The site on this bacterial helix-turn-helix transcriptional regulator posed a problem of mixed chemistry. Its helices displayed leucine, methionine and phenylalanine side chains among serine, lysine, arginine and glutamate, so a binder had to cover a greasy surface while accommodating its polar neighbours. All structures and binding effects described here came from computation, not from experiment.

Target sequence: MATEATELDLLTEEPSDDQDCDKLSPADMTAQAQAASNFLKALAHEGRLMILCHLSAGEKSVTELEQLLHSRQAAVSQQLARLRLEGIVSCRREGKAIFYSLADPKAARMIGLVYEMFCAQAES

Starting minibinder, 68 residues: SPPGSPASKRRMMRFIIALAAEADDNAAELNRSSFAELFDRLAEEHGLSEDEREVVAAFGREVLANVD

Predicted complex (target, then binder):
């Protein structure tokens, strides 16, 4: 009988250095409900808008965002944690990597408008 | 019109940030009429041209839908 391949990578993927996902708690759920009242205030910040613009183009890891933004990793991680707490982004684990994406359809639409104006610059 | 210039984009970005912040701060008081006054006042304060106002108008409509 052939042994079915067990994906040993499942056992080694537990610790992610992009560890903001490990902070899901009852306090996070309560803050997420309250953050709906702060939705526009979350958009009223240039650094957060730039993170969201890049996420509108697709899921990204913290490392990818740090590279795209040429920003200190602590600053990007803190802004992502804040955006997740406010319910605007979510994260998911895929293997060893943690990916962030837009979680709110209203945010995705409004950021799409900002993206077209400021981030999607293509020279002809 | 010069809608793609660096100065134009900077004015519009600052307007968008200011509009979102003030709409959130005044959400309980805003209605369609008072939002239009806020939009026009901020557009004038930031020196937006008519072309620039049309570019940001779509964003303004989304802000209004969020508070209304």
């Amino acid at each position: 009988m052939a042994t079915e391949a067990t994906e040993l990578d499942l056992l080694t993927e537990e610790p992610s250095d992009d560890q903001d996902c490990d902070k899901l708690s009852p306090a996070d759920m309560t803050a997420q409900a309250q953050a709906a009242s702060n939705f526009l205030k979350a958009l009223a910040h240039e650094g957060r808008l730039m993170i969201l613009c890049h996420l509108s183009a697709g899921e990204k890891s913290v490392t990818e965002l740090e590279q795209l933004l040429h920003s200190r990793q602590a600053a990007v991680s803190q802004q992502l944690a804040r955006l997740r707490l406010e319910g605007i982004v979510s994260c998911r684990r895929e293997g060893k990597a943690i990916f962030y994406s837009l979680a709110d359809p209203k945010a995705a639409r409004m950021i799409g408008l900002v993206y077209e104006m400021f981030c999607a610059q293509a020279e002809s | 019109s010069p809608p793609g210039s660096p100065a134009s984009k900077r004015r519009m970005m600052r307007f968008i940030i200011a509009l979102a912040a003030e709409a959130d701060d005044n959400a309980a008081e805003l209605n369609r009429s008072s939002f239009a006054e806020l939009f026009d006042r901020l557009a004038e304060e930031h020196g937006l041209s008519e072309d620039e106002r049309e570019v940001v108008a779509a964003f303004g409509r989304e802000v209004l839908a969020n508070v209304d």

The binder met the target with two helices. On helix 1, K9, M13 and I16 gathered around target F118, I17 lay against target A44, E46 and L49, and D24 and D25 met target K41. On helix 3, V55, A58, F59, E62, V63 and N66 ran from target M117 across to F39 and L40.

Once M12R/N66V, written here as M12->R/N66->V, was introduced, the predicted interaction strengthened. On helix 1, M12 had only grazed target F118, whereas arginine rested against it and hydrogen-bonded to the backbone of target M117. On helix 3, valine gave up the hydrogen bond from N66 to target K106 but stayed against target F39 and L40, plausibly better company for a hydrocarbon than for an amide. This mutant alone could not divide the credit, and both substitutions entered the running best.

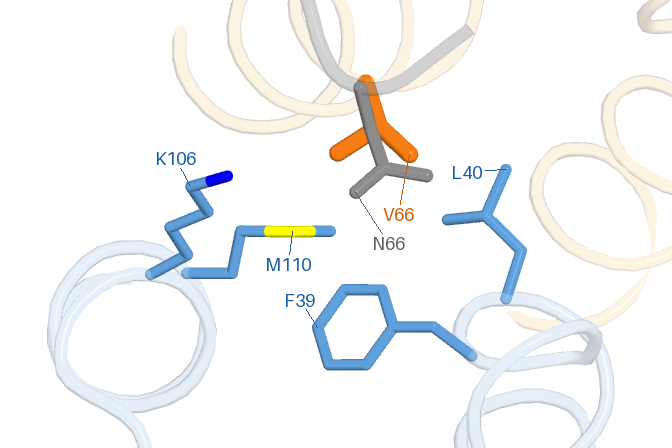
N66->V is shown with the old side chain in gray, the new one in orange, and target F39, L40, K106 and M110 in blue. Here and below, any dashes link polar atoms that lie close in one sampled model; a bond that most other predictions lack is treated as absent in the text.

The effect of K9->F was computed to be strongly unfavorable for binding. The lysine, early in helix 1, had leaned on target F118, and the mutant could not be placed reliably on the target. A rigid ring may have fitted poorly where a flexible, charged chain had lain, but there were no dependable new contacts to confirm this. K9 stayed.

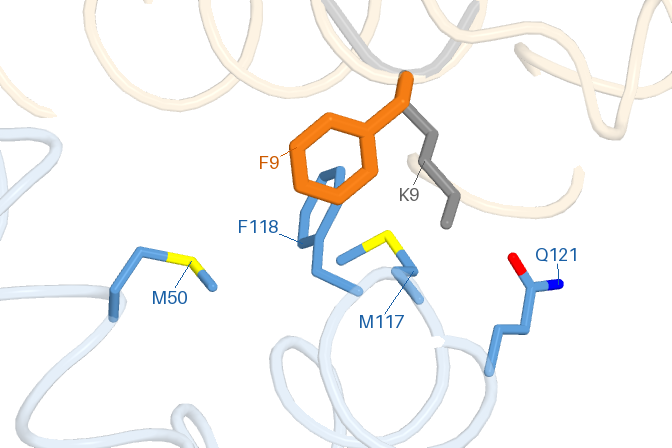
K9->F is overlaid on the earlier design's pose, near target M50, M117, F118 and Q121.

With A20->M, the binder was predicted to hold the target more firmly. The alanine on helix 1 had reached only target A44, while methionine extended to L40, L43 and L49 as well. Its long, flexible, nonpolar chain probably filled hydrophobic space that a methyl group had left empty. Elsewhere, binder D24 gained a hydrogen bond to target S37, and binder F59 met target L113. The substitution was carried forward.

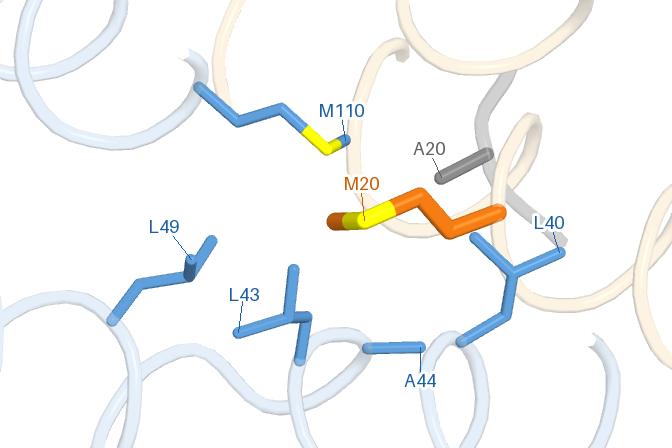
A20->M is shown among target L40, L43, A44, L49 and M110.

The binder was changed by I17->N/F59->S, and severe impairment of predicted binding followed. I17 on helix 1 had touched target A44, E46 and L49, and F59 on helix 3 had nestled among target M110, L113, V114 and M117. No trustworthy bound arrangement emerged for the mutant. Removing hydrophobic bulk from both helices was the likely cause, though this pair did not show which loss mattered more. Neither substitution was kept.

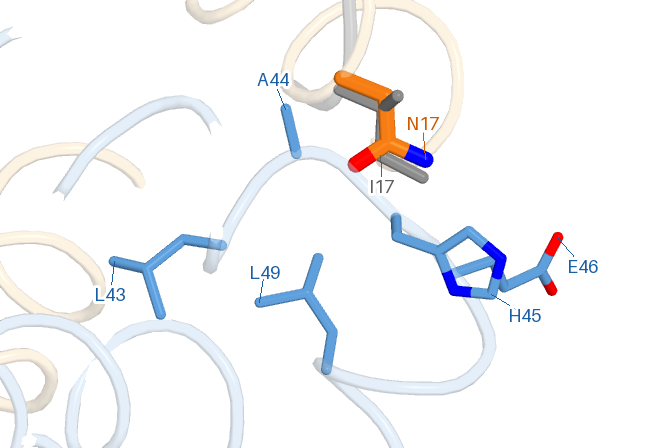
I17->N is overlaid on the earlier design's pose, beside target L43, A44, H45, E46 and L49.

Set against the running best, the D24->A mutant was far superior in modelled binding. The aspartate on helix 1 had hydrogen-bonded to target S37 and pressed against S37, L40 and K41. Alanine stayed against S37 and K41 and bonded to S37 through its backbone, while binder A27 gained target A33 and binder V63 met target L40. The smaller side chain probably let the helix settle closer and avoided stripping water from a carboxylate beside a leucine. A24 joined the running best.

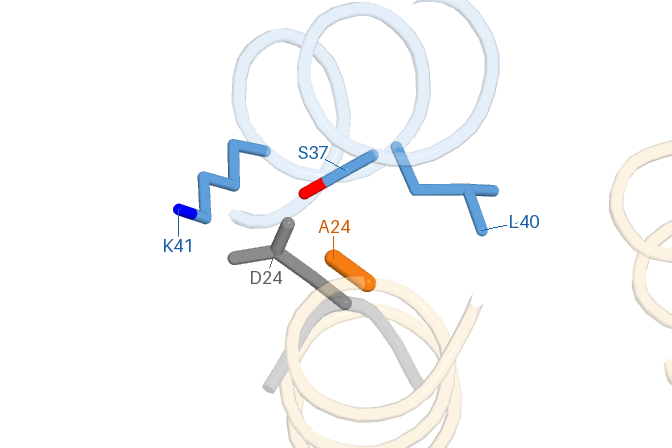
D24->A is shown facing target S37, L40 and K41.

Once A27->V was introduced, the computed interaction persisted essentially unaltered. Valine kept the alanine's contacts with target A33 and S37 and added A36, while binder I17 and A24 picked up target L49 and L40, respectively. This end of helix 1 apparently had room for a branched side chain, but the added contacts brought no clear benefit, and A27 remained.

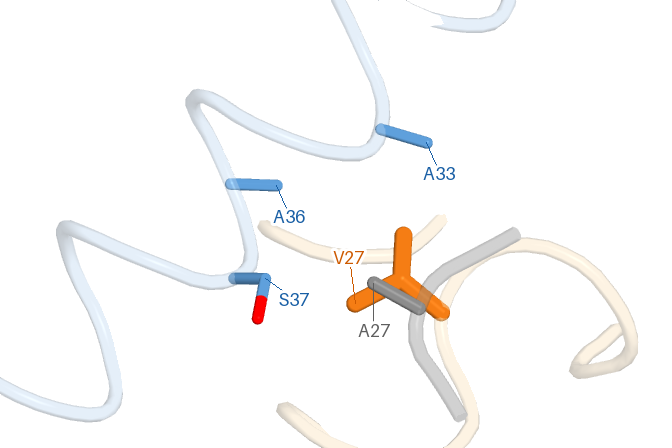
A27->V is shown beside target A33, A36 and S37.

The substitution A24->V was predicted to be unfavorable for binding. Valine touched target L40 in addition to S37 and K41, but the backbone hydrogen bond to S37 disappeared, as did the contact between binder A27 and target A33. Both had also been absent with aspartate, which suggested that a larger side chain here, charged or nonpolar, propped the helix away from the target. Alanine was retained.

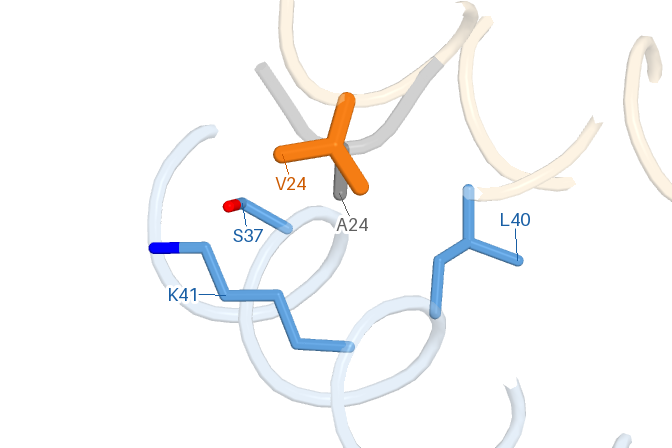
A24->V is shown against target S37, L40 and K41.

With I17->N alone, the binder was expected to hold the target about as firmly. Asparagine kept the contact with target A44 and traded the one with E46 for a hydrogen bond to the backbone of H45, so this target loop seemed to accept a polar partner. That pointed to F59->S as the main liability in the earlier pair, although the binder had since acquired A24. The running best kept I17.

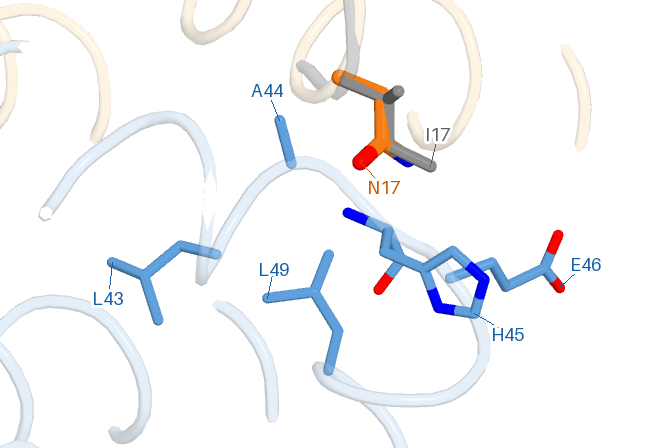
I17->N is shown with target L43, A44, H45, E46 and L49.

The binder was changed by G4->N, with no net effect on predicted binding. Neither residue made lasting contact with the target from the loop ahead of helix 1, which probably explained the indifference. Binder I17 picked up target L49 to no evident advantage, and the substitution was not carried forward.

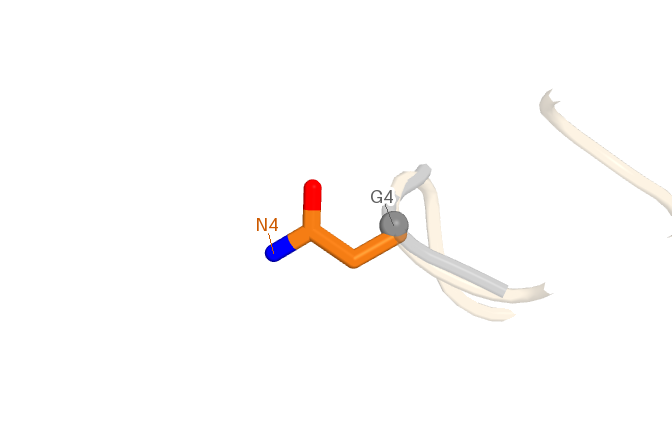
G4->N is shown with the old binder laid onto the new pose and no target residue close enough to draw.

Compared with the running best, the I16->V mutant was indistinguishable in computed binding. Isoleucine on helix 1 had rested on target F118, whereas valine, one carbon shorter, merely brushed M117 and F118. Binder M13 also lost target E46, while binder I17 gained target L49. Close packing from position 16 thus appeared dispensable, but I16 stayed.

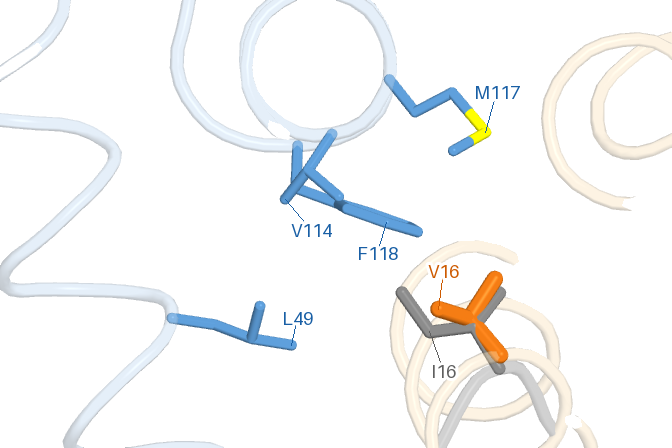
I16->V is shown near target L49, V114, M117 and F118.

Once V55->M was introduced, the modelled interaction remained much as it had been. Valine on helix 3 had sat against target M117, and the longer methionine only skimmed it, while binder I17 gained target L49. The extra length apparently found no hollow to fill, in contrast to position 20. V55 was kept.

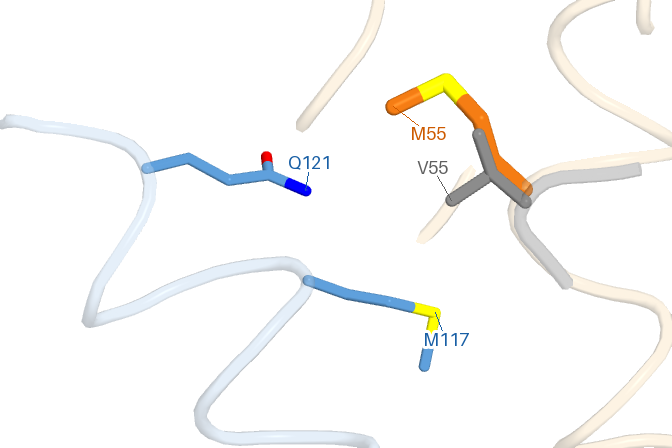
V55->M is shown beside target M117 and Q121.

The effect of P3->V/A21->K was computed to be neutral for binding. Position 3, in the binder's opening loop, had no persistent target contact as either residue. On helix 1, lysine lay against target A44, which alanine had scarcely reached, but formed no salt bridge. So modest an addition probably counted for little, and neither substitution was adopted.

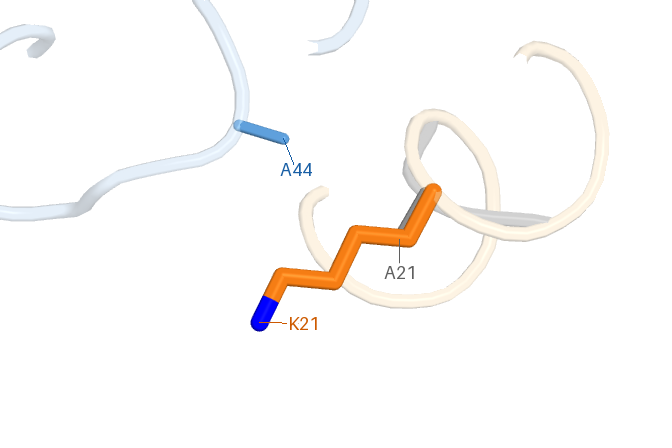
A21->K is shown next to target A44.

With R12->M, the binder was predicted to hold the target just about as firmly. Both side chains lay against target F118, and the arginine's earlier hydrogen bond to target M117 was already absent from the running best. Because this reversion cost nothing evident, N66->V became the likelier source of the first mutant's gain, with the caveat that other positions had changed in between. R12 remained.

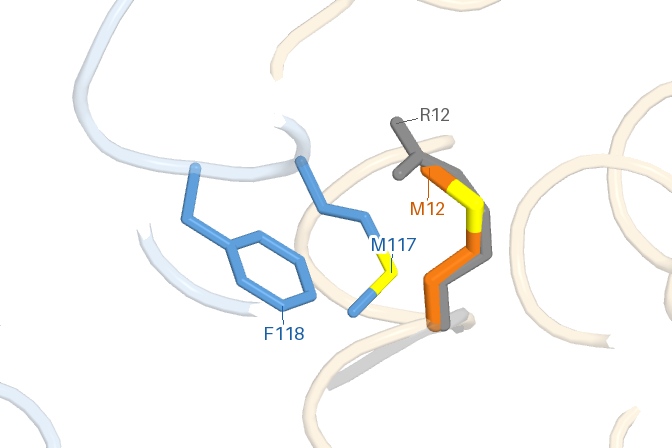
R12->M is shown with target M117 and F118.

The binder was changed by A21->E/E37->R, and no net change in expected binding followed. Glutamate, like alanine, hardly reached target A44, and position 37 on binder helix 2 had no stable target contact with either charge. Binder A24 gained target L40. Position 21 had now carried both charges in mutants with unchanged predictions, suggesting that it faced mostly solvent. The pair was set aside.

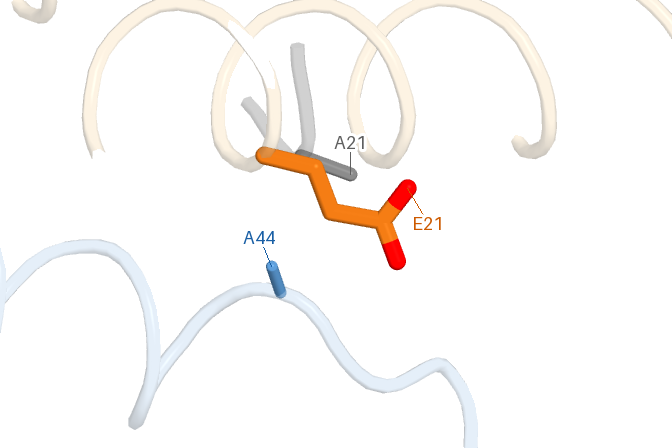
A21->E is shown alongside target A44.

Set against the running best, the A24->V/V55->K mutant was inferior in predicted binding. V24 again touched target L40 but lacked the backbone hydrogen bond to target S37, and K55 only grazed target M117. Binder A27 and V63 lost target A33 and L40, respectively, while binder I16 and I17 gained target L49. Since A24->V alone had caused a similar setback, there was no need to blame the lysine. Both substitutions were dropped.

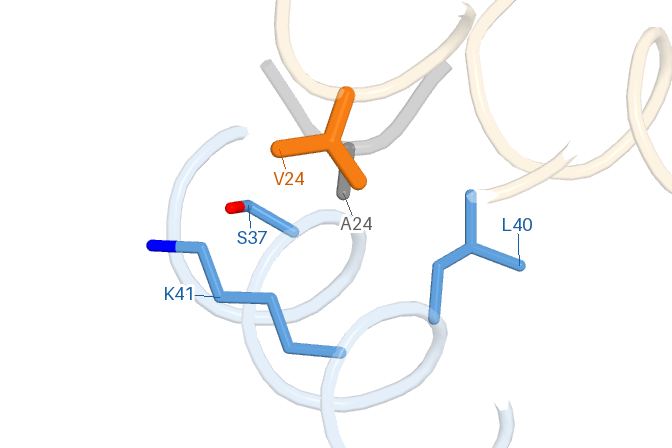
A24->V is shown among target S37, L40 and K41.

Once V56->S was introduced, the predicted interaction held roughly steady. Valine and serine alike made only glancing contact with target M117 from helix 3, although binder V55 and F59 both lost their contacts with that methionine. Close coverage of M117 by this helix therefore seemed to matter little. V56 stayed.

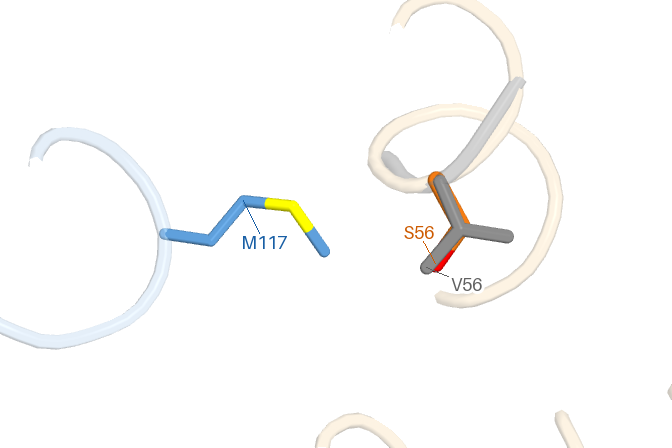
V56->S is shown near target M117.

The substitution V55->L was neutral for modelled binding. Leucine touched target M117 more lightly than valine had, as methionine and lysine also did. This fitted a position at the rim of the interface, where longer side chains found nothing more to grip, and valine was retained.

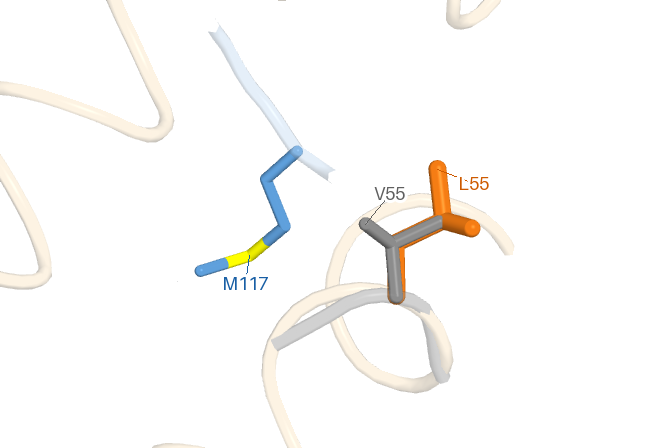
V55->L is shown with target M117 and Q121.

With R12->I, the binder was computed to hold the target about as firmly as before. Isoleucine took the arginine's place against target F118, while binder I16 lost its contact with that ring. Arginine, methionine and isoleucine all offered aliphatic carbon to F118, so the charge at position 12 appeared unnecessary. The substitution was not kept.

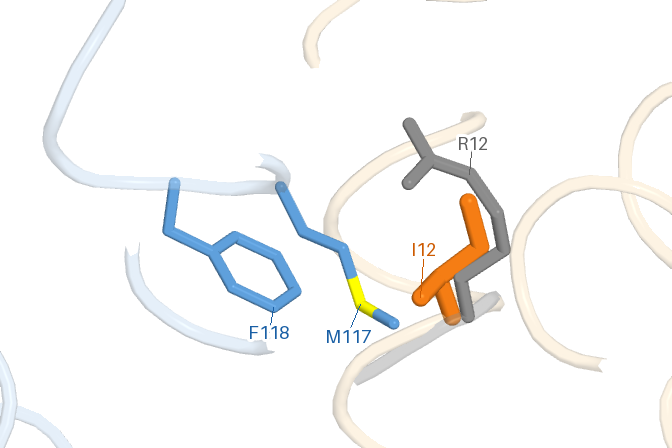
R12->I is shown beside target M117 and F118.

The best design overall carried M12->R/A20->M/D24->A/N66->V. It was predicted to bind far better than the start, and its interface was modelled with confidence.

Final sequence: SPPGSPASKRRRMRFIIALMAEAADNAAELNRSSFAELFDRLAEEHGLSEDEREVVAAFGREVLAVVD

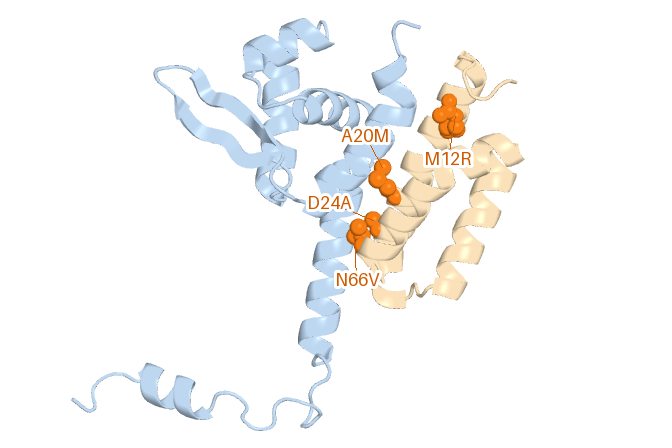
The whole final complex is shown with the target in pale blue, the binder in pale orange, and the side chains that differ from the start as orange spheres.

The predictions favored a binder whose side chains matched the room available. On helix 1, that meant a long nonpolar residue at position 20, where methionine reached target L40, L43, A44 and L49, and a small one at position 24, where alanine allowed a backbone hydrogen bond to target S37. On helix 3, they favored keeping the aromatic F59 against target M110, L113 and V114, and probably a nonpolar V66 against target A36, F39 and L40, though both conclusions were inferred from paired substitutions. Binder A58 and V63, and the salt bridge from binder E62 to target R109, also lined this face but were never varied.

The changes to avoid, by these predictions, were aspartate or valine at binder position 24, phenylalanine in place of K9 (which ended up against target Q121), and most likely a small polar residue at 59. Binder positions 12, 16, 17, 21, 27, 55 and 56 tolerated substitution without predicted gain, as did the positions tried in the opening loop and helix 2. Added contact was not enough in itself: the predictions favored filling the hydrophobic space beside target L43 while keeping the binder's surface low over target S37.